Changing a nanobody against RecX

The target was the regulatory protein RecX from Gammaproteobacteria: SADPKRWIRVTAPVLATCQALQQEGLSPELIERIFDEAQIDWFEHAFDTHQRRFANHPITDNKDKARQLRFLQYRGFNAEECFSAIERHQAQYKE

The starting nanobody, numbered sequentially along the chain: QVQLVESGGGLVQAGGSLRLSCAASGFISRGSTLHWYRQAPGKEREWVAAINGSGSSTHYADSVKGRFTISRDNAKNTVYLQMNSLKPEDTAVYYCNVRKFASGGYFVNYWGQGTQVTVSS

Structure prediction before any mutation:
């Protein structure tokens, strides 16, 4: 059978936008449609978020890597989005 | 609300190819990201690939880049994973997953039952 549903909090900016739209009286269905139509690439969003803080901070050890991963996790990105962002960041310095 | 059924698994020789399908039924929005994960015996489930709702954006784990291609046919509510140059280490149960945005500020995860892929040396 299918796994039980798991609730995962969206990123803080997305949560604030959802709350603002709710305060403006938009229905749950309309809010969902707005985000669906935006075609948000959460992998790109995670990378962009990471680069705004860490673009000039190459990862030099595991402590550094853990700090940069925790920053993304705290902002609500899931594991694969976080790892993808970190791998892209590291790849920039290997070339 | 969303039901996912994987298919296309099987036994294949190393170097061979398989195409997995994930058929979605029930409510699924065009904006929902679909993922493939896999789990080998005794190992944790690992992420493989993702495709956004329109199919315009794809992402891959390093272990499969260049060998696997994710695509979707929204008319059929189906996502595919084309697996080429298969290796014994690709042996796993492959799962599809949909992460659906909910207006309360959460994602809801839906999982399929999985399809077995076995790659013989």
């Amino acid at each position: 059978s299918a796994d039980p549903k798991r609730w995962i909090r969206v990123t803080a900016p997305v949560l604030a936008t959802c709350q603002a739209l709710q305060q403006e009286g938009l229905s749950p269905e309309l809010i969902e449609r707005i985000f669906d139509e935006a075609q948000i690439d959460w992998f790109e969003h995670a990378f962009d978020t990471h680069q705004r803080r860490f673009a000039n901070h190459p990862i030099t050890d595991n402590k550094d890597k853990a700090r940069q991963l925790r920053f993304l996790q705290y902002r609500g990105f899931n594991a694969e989005e976080c790892f993808s962002a970190i791998e892209r960041h590291q790849a920039q310095y290997k070339e | 609300q969303v039901q996912l059924v994987e298919s296309g698994g099987g036994l294949v020789q190393a170097g061979g190819s398989l195409r997995l399908s994930c058929a979605a039924s029930g409510f699924i929005s065009r904006g929902s990201t679909l993922h493939w994960y896999r789990q080998a015996p005794g190992k944790e489930r690992e992420w493989v690939a993702a495709i956004n709702g329109s199919g315009s954006s794809t992402h891959y784990a390093d272990s499969v880049k260049g060998r696997f291609t994710i695509s979707r046919d929204n008319a059929k509510n189906t996502v595919y994973l084309q697996m080429n140059s298969l290796k014994p280490e690709d042996t796993a149960v492959y799962y599809c997953n949909v992460r659906k945005f909910a207006s309360g500020g959460y994602f809801v995860n839906y999982w399929g039952q999985g399809t077995q892929v076995t790659v013989s040396s």

All structures and binding outcomes here were computed, with no experimental measurements behind them.

The first trial changed the nanobody's Arg30 to Val in CDR1, and Ser103 to Ile and Gly105 to Asn in CDR3. Arg30 had grazed target Gln39. Ser103 had packed against target Pro28, Ile31 and Glu32, its backbone hydrogen bonding to Gln22 and Glu32, while Gly105 had paired backbones with target Val10. Predicted affinity was lower. No reliable pose emerged to explain why, and the starting design remained the parent sequence.

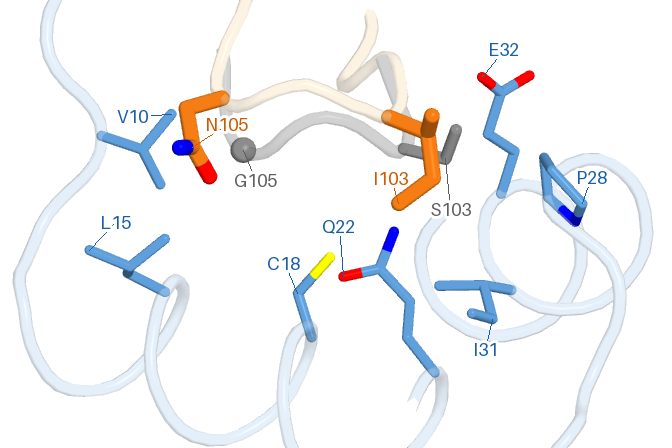
Ser103 to Ile and Gly105 to Asn near target Val10, Pro28 and Glu32, with old side chains gray, new ones orange and target residues blue. Here and below, any dashes link polar atoms that lie close in one sampled model; a bond that most other predictions lack is treated as absent in the text.

Next, Arg30 to Val and Ser103 to Ile were joined by Gly53 to Ser, at a CDR2 position that had only brushed target Gln39. This variant was less likely to bind, by the model. Its placement was uncertain, and it was dropped.

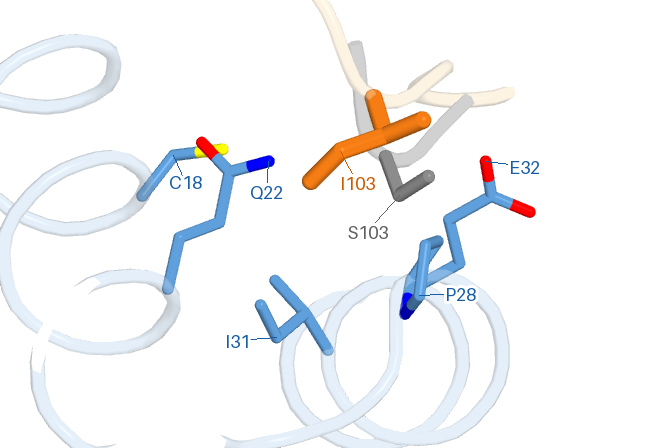
Ser103 to Ile beside target Gln22, Pro28, Ile31 and Glu32.

The third trial combined Gly53 to Ser, Ser103 to Ile and Gly105 to Asn. The set was predicted to be very damaging and was discarded, again without a dependable pose. Ile103 was common to these trials but had never been tried alone.

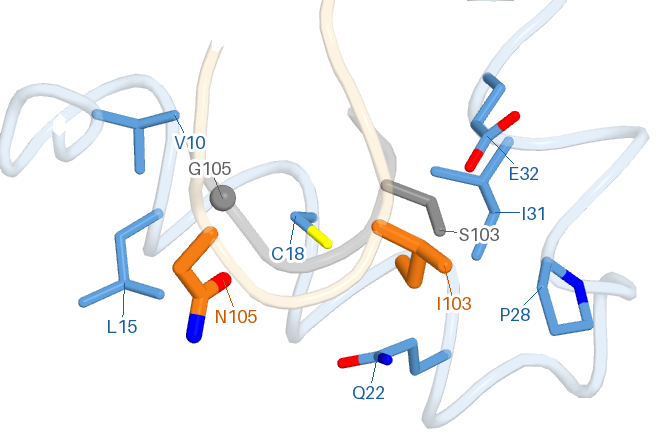
Ser103 to Ile and Gly105 to Asn among target Val10, Leu15, Pro28 and Glu32.

Another CDR3 trial changed Arg99 to Pro, Phe107 to Arg and Asn109 to Glu. Arg99 had formed a salt bridge with target Glu81. Phe107 had rested on target Val10 and Trp42, and the backbones of Phe107 and Asn109 had hydrogen bonded to target Ile8 and Arg6, respectively. The changes were predicted to be harmful and were left behind. No clear pose resulted, but losing a salt bridge and putting charge on a hydrophobic patch were plausible costs.

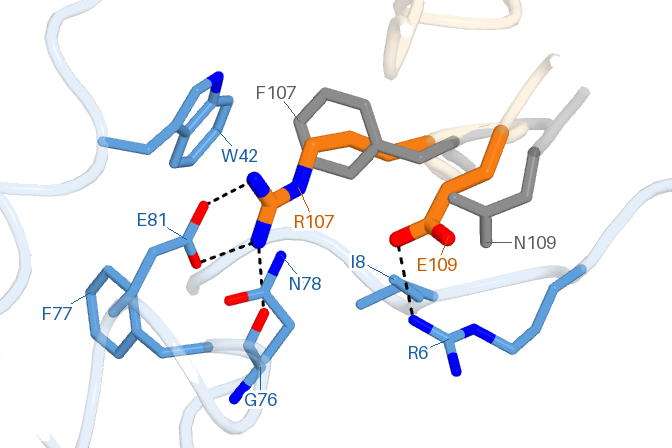
Phe107 to Arg and Asn109 to Glu near target Arg6, Ile8 and Trp42.

Tyr106 to Leu was then paired with Phe107 to Tyr. Tyr106 had lain against target Trp7 and Ile8. Predicted affinity fell sharply, so the parent sequence stayed. With no trustworthy pose, one could only suspect that Leu covered less surface or that the added hydroxyl at 107 fitted poorly.

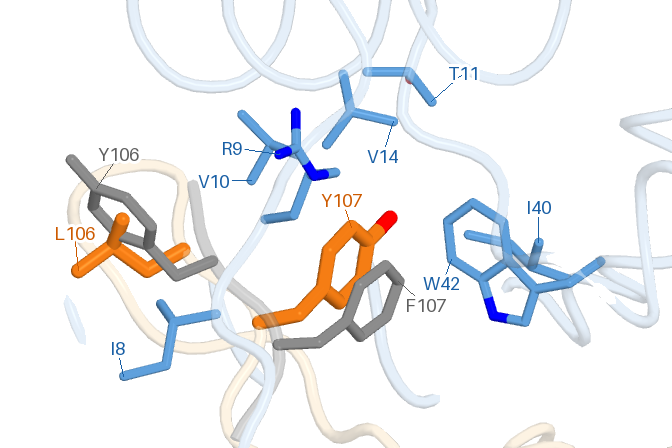
Phe107 to Tyr and Tyr106 to Leu near target Ile8, Val10 and Trp42.

The following trial made Gly53 to Ser, Phe101 to Tyr and Gly105 to Tyr. Phe101, in CDR3, had nestled among target Val10, Val14, Cys18 and Phe35. The model judged this variant less likely to bind and could not place it confidently. It was set aside.

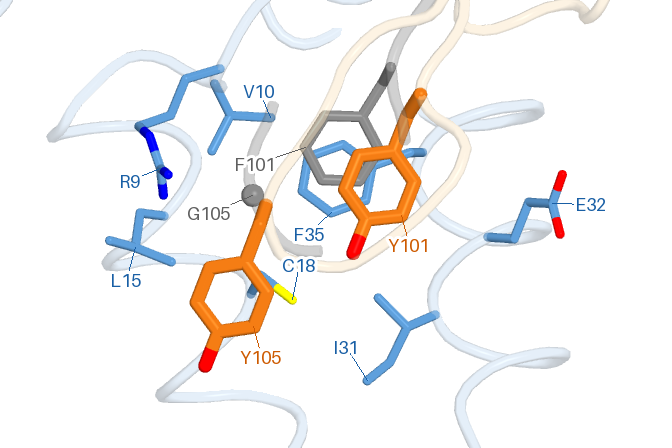
Phe101 to Tyr and Gly105 to Tyr near target Val10, Cys18 and Phe35.

Gly53 to Ser and Phe101 to Tyr were also tried as a pair. They were predicted to be harmful, gave no firm pose and were not kept. The loss therefore did not require Tyr105; perhaps the nonpolar pocket around position 101 offered a hydroxyl no partner.

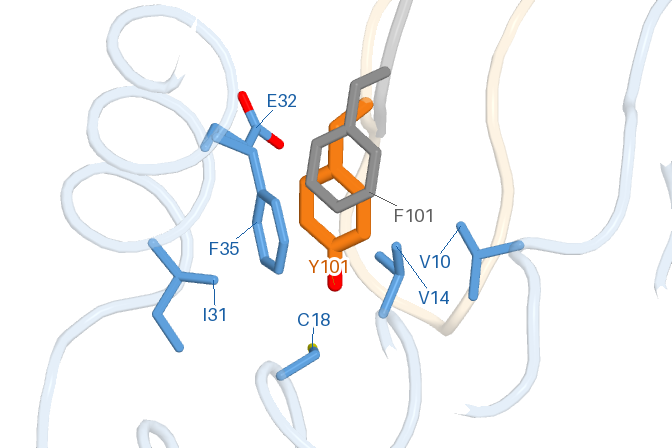
Phe101 to Tyr among target Val10, Val14, Cys18 and Phe35.

Gly105 to Ser and Tyr106 to Leu altered the stretch lying along target Trp7, Ile8 and Val10. Predicted affinity dropped, the pose was unresolved, and the pair was rejected. Leu106 had now appeared in another weaker prediction, hinting that the aromatic ring mattered.

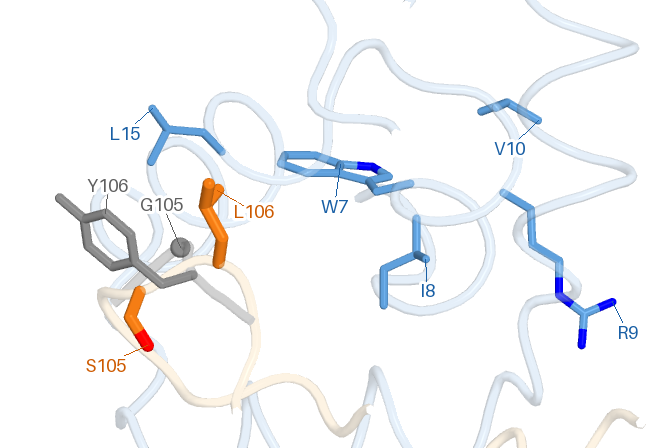
Gly105 to Ser and Tyr106 to Leu beside target Trp7, Ile8 and Val10.

Then came Gly31 to His, Gly105 to Ala and Tyr110 to Glu. Gly31, in CDR1, had skimmed target Asp36 and Gln39, and Tyr110, in CDR3, had leaned on target Lys5. By the model, binding became far less likely, and the parent sequence stood. Without a credible pose, the cause remained open.

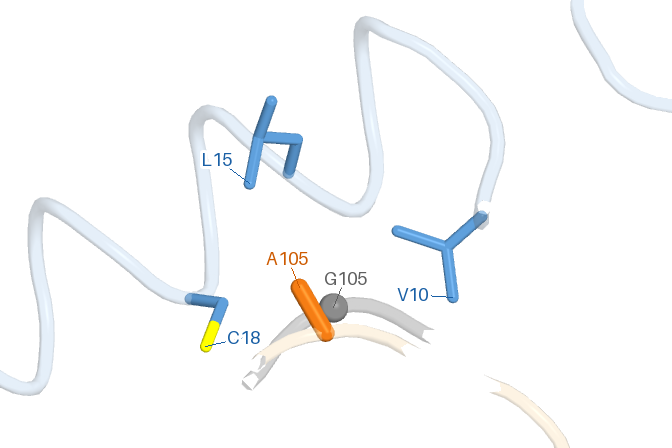
Gly105 to Ala near target Val10, Leu15 and Cys18.

The tenth trial combined Asn52 to Leu with Ser103 to Ile and Gly105 to Asn. Asn52, in CDR2, had made only glancing contact with target Gln39. The combination was predicted to be highly advantageous and became the parent sequence. Leu52 packed against target Asp41, Ile103 against target Pro28 and Glu32, keeping the backbone bond to Glu32, and Asn105 against target Val10. The binder's Arg30, His59 and Asp62 gained packing with target Gln39, Glu44 and Glu87, respectively, while its Trp111 left target Asp3. Since the same CDR3 changes had fared poorly with other partners, Leu52 may have supplied the packing that let them settle, though it was never tested alone.

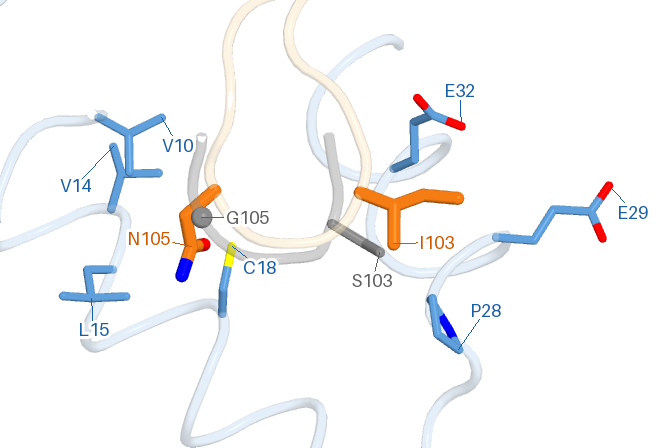
Ser103 to Ile and Gly105 to Asn near target Val10, Leu15, Pro28 and Glu32.

On this parent sequence, a trial changed Tyr106 to Val, Phe107 to Val and Tyr110 to Ile. Tyr106 had contacted target Trp7, Phe107 had covered target Ile8, Val10 and Trp42, and Tyr110 had just reached target Pro4. Predicted affinity was much lower, and the variant was abandoned. Its pose was uncertain, but the smaller, branched side chains probably could not replace the broad aromatic surfaces.

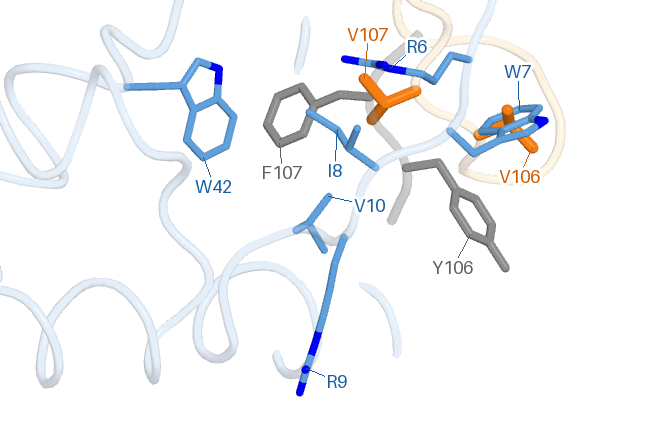
Phe107 to Val and Tyr106 to Val, overlaid on the parent's pose, near target Trp7, Ile8, Val10 and Trp42.

Arg30 to Val returned alongside Lys100 to Arg in CDR3. Arg30 had been packing against target Gln39, and Lys100 had formed a salt bridge with target Asp36. The pair was predicted to be damaging and was not adopted. Arg100 preserved the bridge, but Val30 hardly reached Gln39, and the binder's framework Tyr37 lost its packing with target Glu80. The looser fit may have been responsible, though neither change could be singled out.

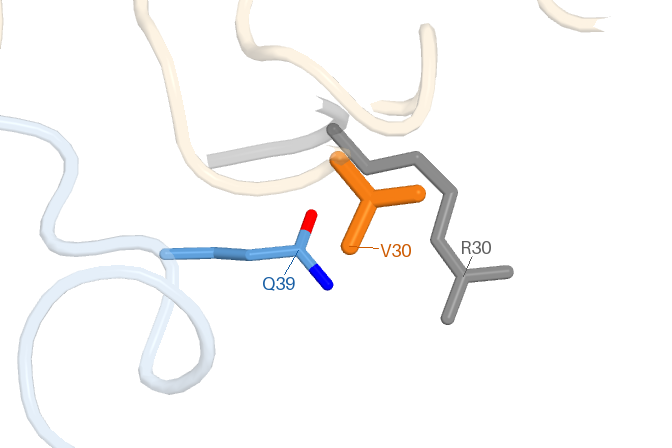
Arg30 to Val beside target Gln39.

Leu52 to Ser, Asn105 to Gln and Phe107 to Ile followed, replacing side chains that had met target Asp41, Val10 and the patch around Trp42, respectively. The model rated the variant far less likely to bind, so it went no further. No convincing pose was found; shrinking both Leu52 and Phe107 may have removed too much packing.

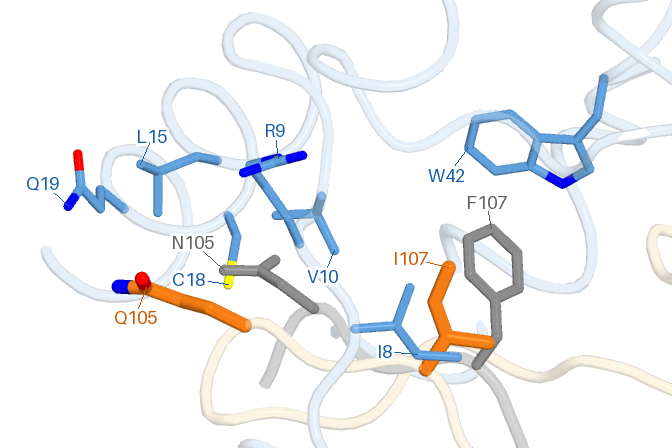
Phe107 to Ile and Asn105 to Gln near target Ile8, Val10, Leu15 and Trp42.

Arg30 to Val was next combined with Gly53 to Ser. Arg30 had rested against target Gln39, while Gly53 had no lasting target contact. Predicted affinity was higher, and this became the parent sequence. Val30 packed against target Asp36 and Gln39. The binder's Lys100 gained a salt bridge to target Glu32, while its Ser54 lost a hydrogen bond to target Gln39. Ser53 made no steady contact, so any contribution was presumably indirect. Both changes had appeared in weaker predictions, suggesting that their value depended on the surrounding sequence.

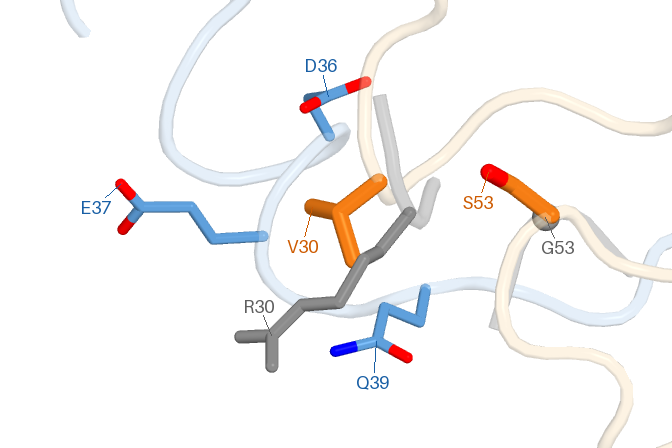
Arg30 to Val and Gly53 to Ser near target Asp36, Glu37 and Gln39.

A further trial changed Val30 to Lys, Gly31 to Tyr and Ala102 to Arg. Val30 had touched target Asp36 and Gln39, Gly31 had hydrogen bonded to target Asp36 through its backbone, and Ala102, in CDR3, had grazed target Glu32. These were predicted to be very harmful and were not carried forward. Lys30 found no stable partner, and Tyr31 lay on target Glu37 and Gln39 without the bonds to Asp36. Arg102 bridged to target Glu32, but Lys100 lost its own bridge there. The binder's Ser53 and Ser54 gained hydrogen bonds to target Gln39, while its Ser29 and His59 lost their contacts with target Asp36 and Glu44, respectively. CDR1 had apparently lost its hold on Asp36, with the new salt bridge merely replacing an old one.

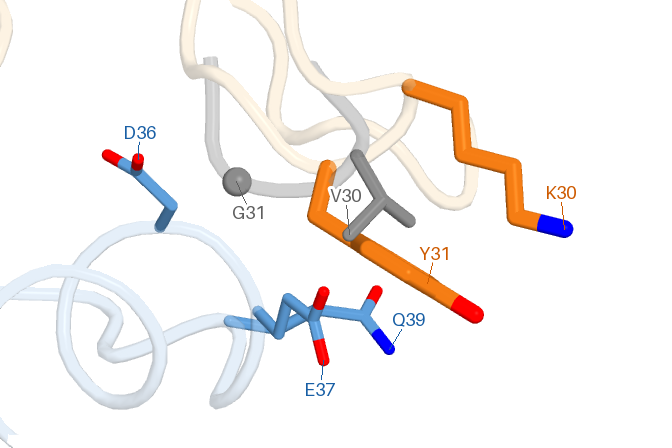
Gly31 to Tyr and Val30 to Lys beside target Asp36, Glu37 and Gln39.

Val30 to His and Leu52 to Thr replaced the side chains packed against target Asp36 and Gln39, and against target Asp41. Predicted affinity fell steeply, leaving the parent sequence in place. There was no reliable pose, but as with Ser52, a smaller polar residue may have been a poor substitute for Leu.

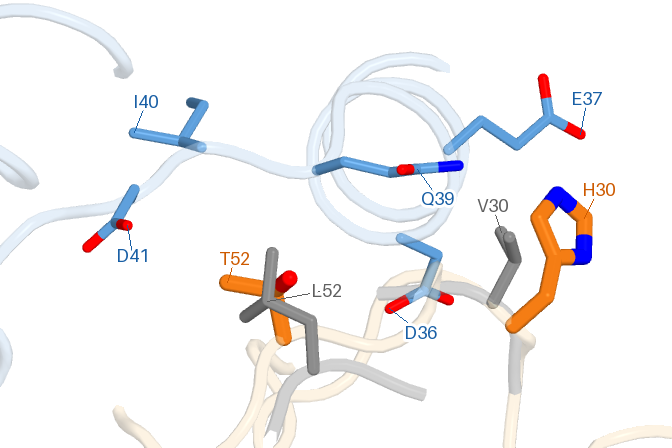
Val30 to His and Leu52 to Thr near target Asp36, Gln39 and Asp41.

The best design carried Arg30 to Val, Asn52 to Leu, Gly53 to Ser, Ser103 to Ile and Gly105 to Asn. It was far more likely to bind than the start, by the model, with moderate confidence in its interface.

Its sequence was: QVQLVESGGGLVQAGGSLRLSCAASGFISVGSTLHWYRQAPGKEREWVAAILSSGSSTHYADSVKGRFTISRDNAKNTVYLQMNSLKPEDTAVYYCNVRKFAIGNYFVNYWGQGTQVTVSS

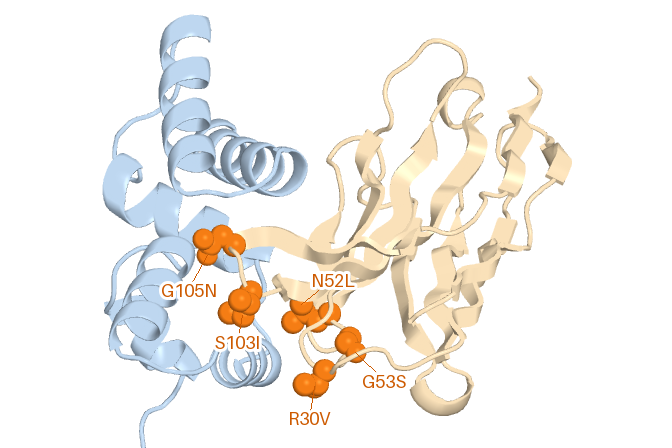
The final complex, with the target pale blue, the binder pale orange and side chains that differ from the start as orange spheres.

The predictions favored a CDR3 with Phe101 against target Cys18 and Phe35, Phe107 against target Trp42, hydrophobic Ile103 on target Pro28 and Glu32, and Asn105 by target Leu15. The binder's positive Arg99 and Lys100 paired with target Glu80 and Glu32. In CDR1, Ser29, a compact Val30 and the Gly31 backbone held target Asp36. In CDR2, Leu52 packed on target Asp41 while Ser57 and His59 hydrogen bonded to it. The binder's His35, Trp47, Ala50 and His59 surrounded target Phe43, and its Tyr37 bonded to target Glu80.

The predictions disfavored variants with Tyr at binder position 101, replacements for Tyr106 or Phe107, bulk at 31, or small polar residues at 52. Every trial bundled changes, so these preferences remained inferences, but even this acid-rich surface seemed to reward close packing more than added positive charge.